Mutating a minibinder against an SRPBCC domain-containing protein

Our target is an SRPBCC domain-containing protein from Chloroflexota.

Here is the target's sequence: MTNQTPVGKTKTQGWEIGVRRTFPVSPEQAWAVLMTSPGLDCWLGDGAEPPFKKGDTFITEDGTCGEIRSASEGDLVRMRWQPRGWNFESTLQLRVIPARTGAIISIHHEMLQNQEQREAMRQHWTEVMDKLADLMQSVRR

And here is the starting minibinder: GLTRLERRLLRKFRRLIARGSEAAYDDIYVILLRNAGRLSRAQIRSLARRARELLEEYFPNFDYEFEFDEEALEAAQAAGDYYDFDDDDFQ

Every structure and binding effect we discuss is computed by a model rather than measured.

We begin with two binder mutations, glutamate in place of Ala18 in the first helix and methionine in place of Phe59 in a loop. Predicted affinity stays about level. Neither design has a reliable modelled position on the target, so we have no contacts to compare, and the start remains the baseline.

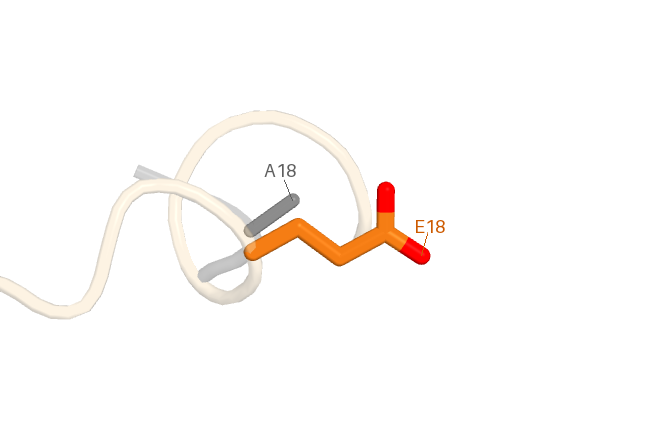
Glutamate in place of Ala18, with the old binder overlaid on the new pose, old side chain gray and new one orange; target residues, blue in these close-ups, are too distant to appear. Here and below, any dashes link polar atoms that lie close in one sampled model; a bond that most other predictions lack is treated as absent in the text.

Next we take valine in place of Asp26 and isoleucine in place of Tyr29, both in the second helix. This pair comes out behind in the prediction. Two polar groups give way to branched hydrocarbons, but with placement still uncertain, we cannot trace the loss to a contact.

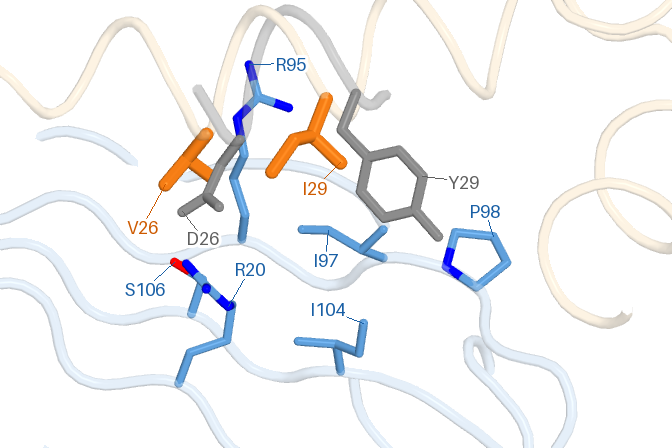
Valine at 26 and isoleucine at 29, with target Arg20, Arg95 and Ile97.

With glutamine in place of Ala23, in the same helix, predicted affinity hardly moves. The longer, polar side chain leaves the binder's position unresolved.

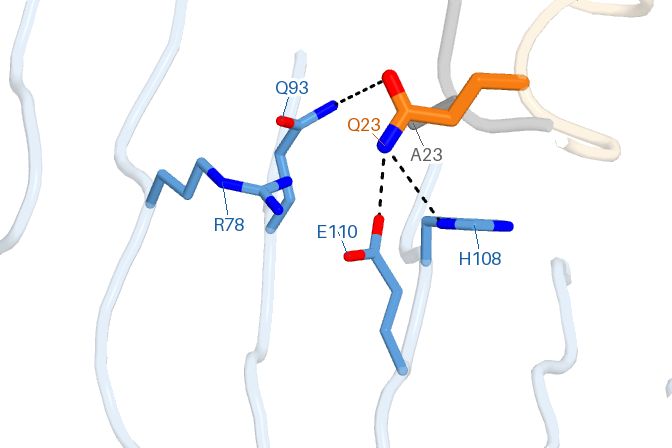
Glutamine at 23, with target Arg78, Gln93, His108 and Glu110.

Now comes arginine in place of Ala18, again with methionine in place of Phe59. The prediction is essentially unchanged. Alongside that methionine, neither charge at 18 settles the binder on the target.

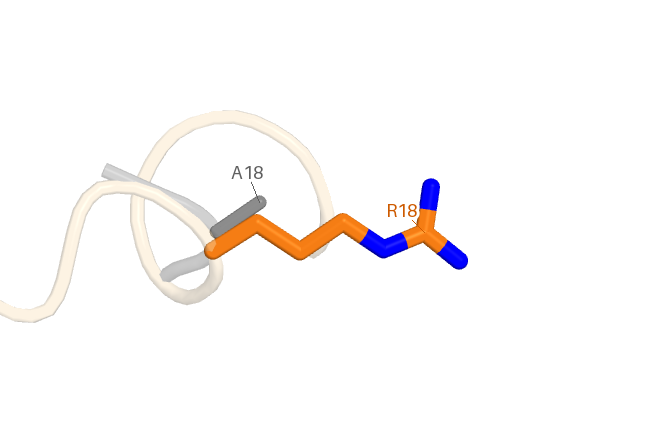
Arginine at 18, with the old binder overlaid on the new pose and no target residue near enough to show.

The next step puts threonine in place of Ser21, in the loop before the second helix, and leucine in place of Arg34, within that helix. Predicted affinity falls. We add a methyl group and remove a positive charge, but have no trustworthy contacts to tell us which matters.

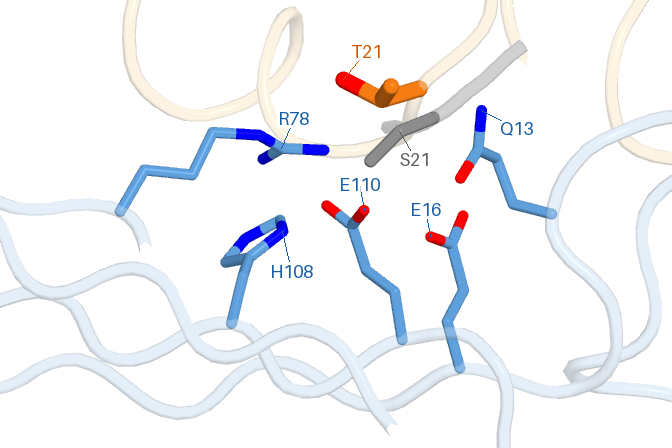
Threonine at 21, with target Gln13, Glu16 and Glu110.

Consider aspartate in place of Ser21, glutamate in place of Asp26 and threonine in place of Asp88, near the binder's tail. Predicted affinity is lower. Position 26 keeps its charge and only gains length, though three mutations and an uncertain pose leave the cause open.

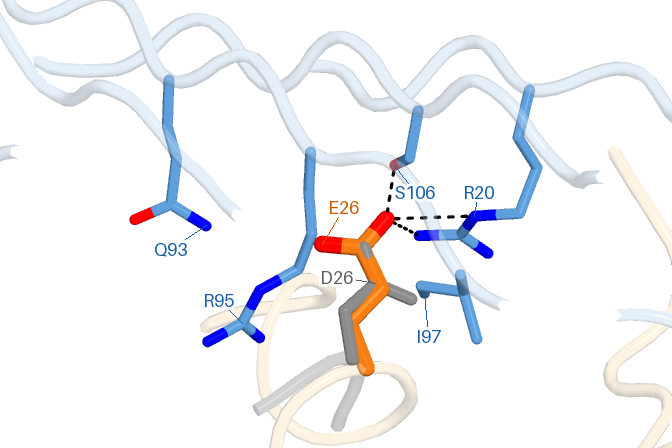
Glutamate at 26, with target Arg20, Arg95 and Ser106.

Tyrosine in place of Phe90 makes little difference to predicted affinity. It adds one hydroxyl to the tail, and the model still cannot place the binder with confidence.

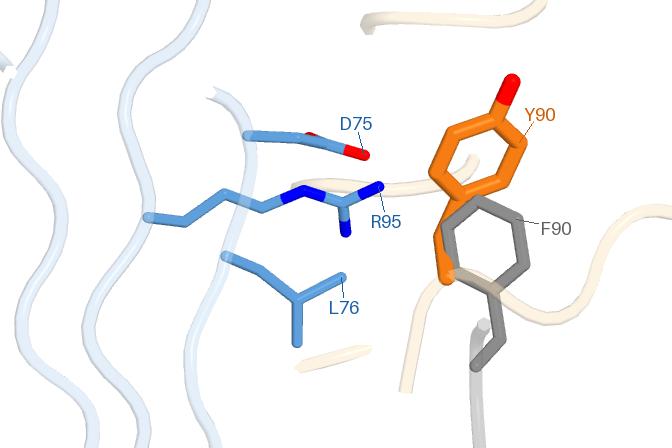
Tyrosine at 90, with target Asp75, Leu76 and Arg95.

Then we have glycine in place of Asp27, leucine in place of Tyr58 in the third helix, and asparagine in place of Asp89. The prediction holds roughly steady. Two negative charges and an aromatic ring are gone, but a tie between poorly placed designs says little about their value.

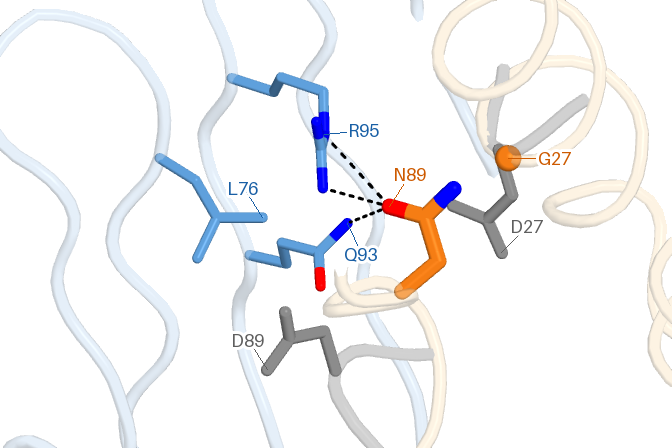
Asparagine at 89 and glycine at 27, with the old binder overlaid on the new pose, near target Leu76, Gln93 and Arg95.

We turn to lysine in place of Arg19, glutamine in place of Glu22 and aspartate in place of Phe62. Predicted affinity rises, and this becomes the baseline. We now have a credible pose. The binder's Lys19, in the first helix, makes a backbone hydrogen bond with target Thr12. Binder Gln22, in the second helix, rests against target Glu16 and hydrogen bonds to it. A glutamate there would presumably be repelled, so the neutral amide makes chemical sense. Yet the new Asp62, in a binder loop, brings its own negative charge near Glu16, and we cannot divide the credit among the three.

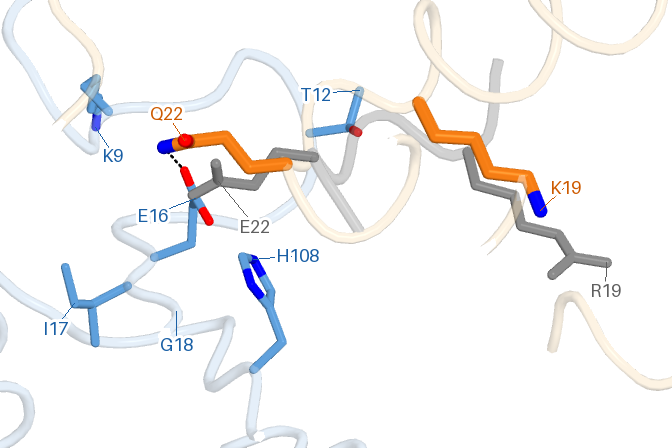
Glutamine at 22 and lysine at 19, with target Thr12, Glu16 and His108.

On this baseline we try histidine in place of Leu33, tryptophan in place of Asn61 and histidine in place of Glu71, in the fourth helix. Predicted affinity decreases, and the pose becomes uncertain. Before, binder Leu33 lay against target Pro98, binder Asn61 touched target Val7, and binder Glu71 formed a salt bridge with target Arg100. A largely neutral histidine would replace that bridge poorly, although the other two mutations may contribute.

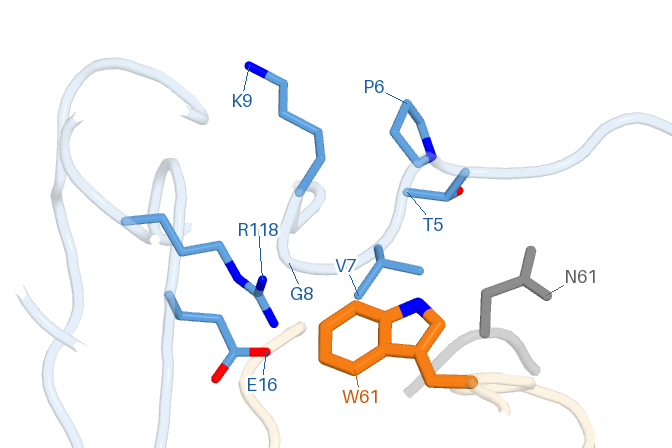
Tryptophan at 61, overlaid on the earlier design's pose, with target Val7, Glu16 and Arg118.

Next come leucine in place of Asp26 and serine in place of Ala72. The design comes out far behind in the prediction and loses its defined position. In the baseline, binder Asp26 pairs with the target's Arg20, hydrogen bonds to its Ser106 and leans on its Ile97. Leucine can supply neither polar interaction, which is a likely cost. Serine also adds polarity where the binder's fourth helix met target Ala99.

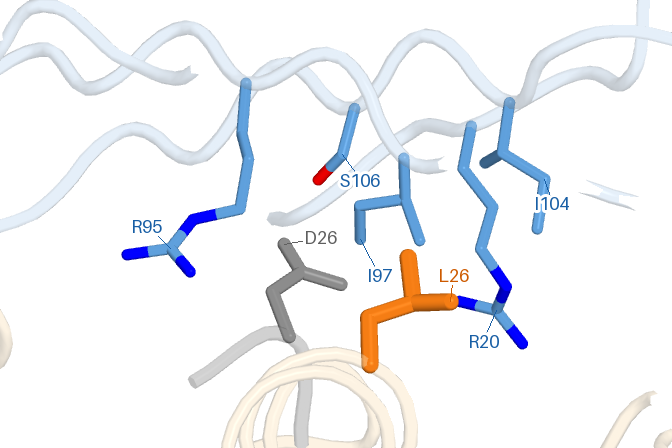
Leucine at 26, with target Arg20, Ile97 and Ser106.

Take leucine in place of Gly20, valine in place of Asp26 and glutamine in place of Ala72. Predicted affinity falls sharply, and no reliable pose remains. Binder Gly20, in a loop, only grazed target Thr10. Valine gives up the aspartate's polar bonds, and glutamine needs more room beside target Ala99. Every replacement of Asp26, even glutamate, has been in a losing design, suggesting that both charge and length matter, though none was made alone.

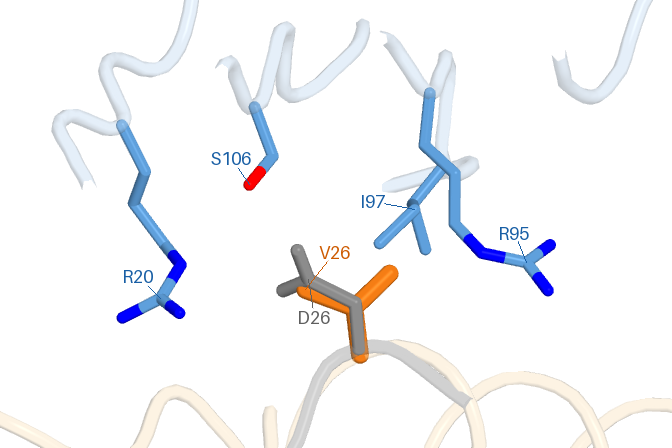
Valine at 26, overlaid on the earlier design's pose, with target Arg20, Arg95 and Ser106.

Now we put leucine in place of Asn61, phenylalanine in place of Tyr64 and alanine in place of Phe85, all in loops. Predicted affinity is much the same, so we keep the baseline. Binder position 61 lets go of target Val7, while 85 has no lasting contact either way. The ring at 64 still lies on target Gly18 and Arg20, but loses its hydrogen bond to that arginine. The binder's Gln91 also loses a backbone hydrogen bond with target Arg78. These lost contacts appear dispensable here.

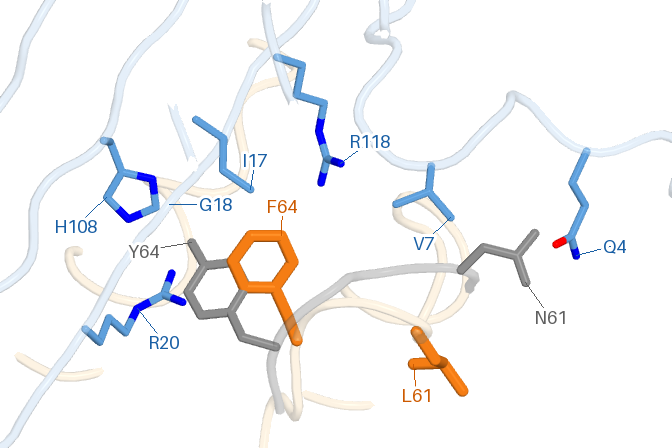
Phenylalanine at 64 and leucine at 61, with target Val7, Gly18 and Arg20.

The following step brings glutamate in place of Tyr29 and arginine in place of Gln77. Predicted affinity increases greatly, and we carry both forward. Binder Tyr29 rested on target Ile97; glutamate keeps that contact and adds a salt bridge to target Arg20. This is the likelier source of the gain, since position 77, in the fourth helix, has no persistent target contact before or after, but the two are not tested separately. Elsewhere, the binder's Lys19 gains a backbone hydrogen bond with target Gln13, its Gln22 meets target His108, and its Asp26 meets target Arg95. The bond between binder Gln91 and target Arg78 disappears.

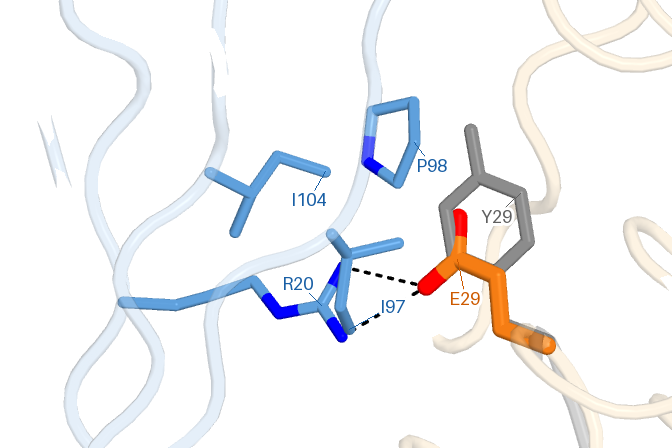
Glutamate at 29, with target Arg20, Ile97 and Pro98.

With alanine in place of Lys19 and glutamate in place of Leu33, predicted affinity is far lower. The model no longer settles on a pose. Binder Lys19 had a backbone hydrogen bond with target Gln13, which does not readily explain a side-chain preference. Binder Leu33 covered target Pro98, a nonpolar ring that should suit leucine better than either glutamate or the earlier histidine.

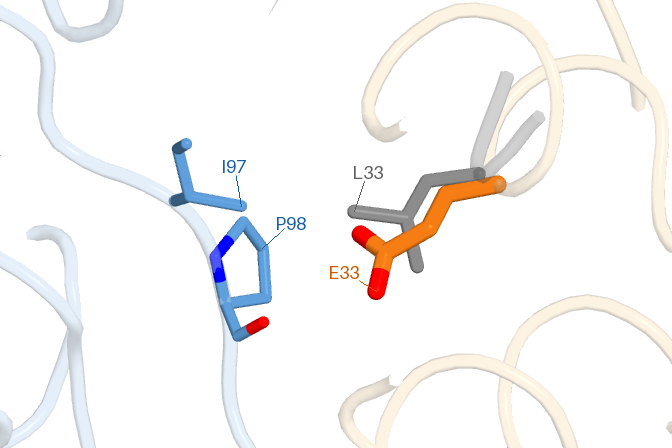
Glutamate at 33, overlaid on the earlier design's pose, with target Ile97 and Pro98.

Arginine in place of Lys19 restores the starting residue. It comes out ahead in the prediction and becomes the baseline. The backbone hydrogen bond gives way to faint contact with target Thr12 and Gln13. Meanwhile, binder Tyr64 gains contact with target His108, and binder Ser21 slips off target Gln13. This mutation stands alone, so it earns the credit, though the contacts do not clearly explain why.

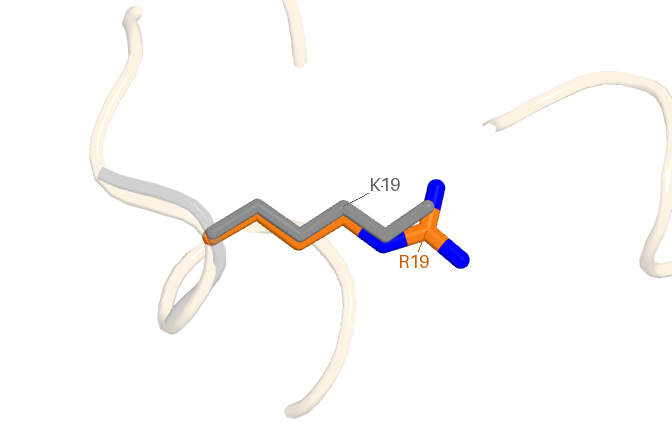
Arginine at 19, with no target residue close enough to show.

We then try alanine in place of Arg19, leucine in place of Asp27 and glycine in place of Asp62. Predicted affinity falls steeply, and the placement turns unreliable. Binder Arg19 only brushed the target, but binder Asp27 had a hydrogen bond to target Gln93 and a salt bridge to target Arg95. Binder Asp62 touched the target's Val7 and paired with its Arg118 and Arg122, despite the nearby negative Glu119. Losing these charge pairs plausibly explains the fall. Removing Asp27 may have gone unnoticed earlier because that baseline had no settled interface.

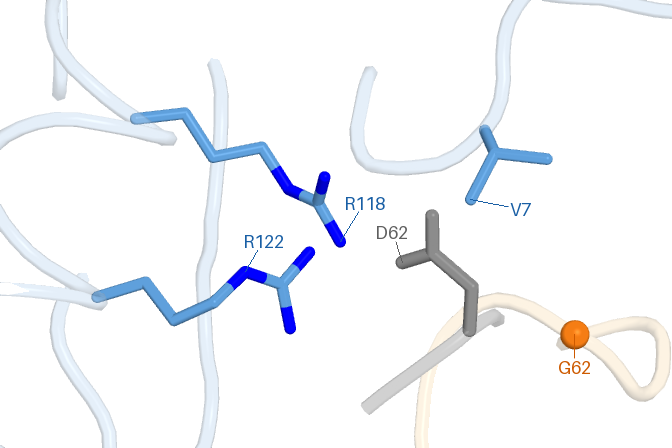
Glycine at 62, overlaid on the earlier design's pose, with target Val7, Arg118 and Arg122.

The best design overall is therefore the one with Arg19 restored, carrying Gln22, Glu29, Asp62 and Arg77. It comes out far ahead of the start in the prediction, with a confidently modelled interface.

Here is its sequence: GLTRLERRLLRKFRRLIARGSQAAYDDIEVILLRNAGRLSRAQIRSLARRARELLEEYFPNDDYEFEFDEEALEAARAAGDYYDFDDDDFQ

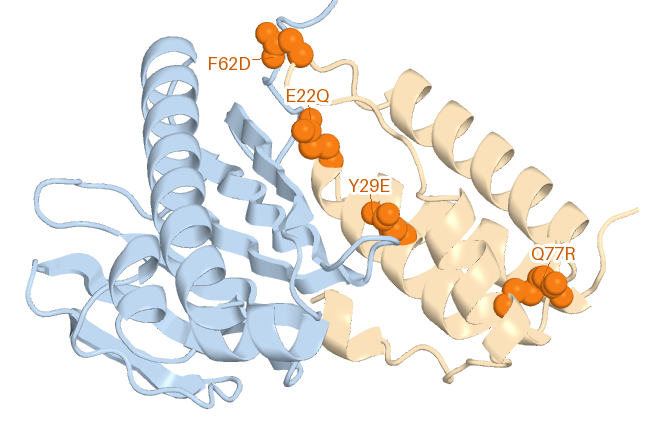
The whole final complex, with the target pale blue, the binder pale orange and side chains that differ from the start as orange spheres.

So what does this target want? The predictions favor acidic side chains facing its arginines. The binder's second helix offers Asp26 and Glu29 to target Arg20, and Asp27 to target Arg95. Binder Asp62 and Asp63 meet target Arg118 and Arg122, and binder Glu71 meets target Arg100. Opposite the target's acids, the modelled chemistry changes: neutral, polar Ser21 and Gln22 of the binder engage target Glu16, and binder Arg34 pairs with target Asp75.

The favored design also keeps close packing, with binder Val30 on target Arg95 and Ile97, binder Leu33 on target Pro98, and the small binder Ala72 on target Ala99. Binder position 64 supplies an aromatic ring over target Gly18 and Arg20, and at 19 arginine is preferred to lysine. Most of this evidence comes from combined mutations, but the predictions argue against stripping the interface's acids, making 33 polar, enlarging 72 or trimming 19 to alanine.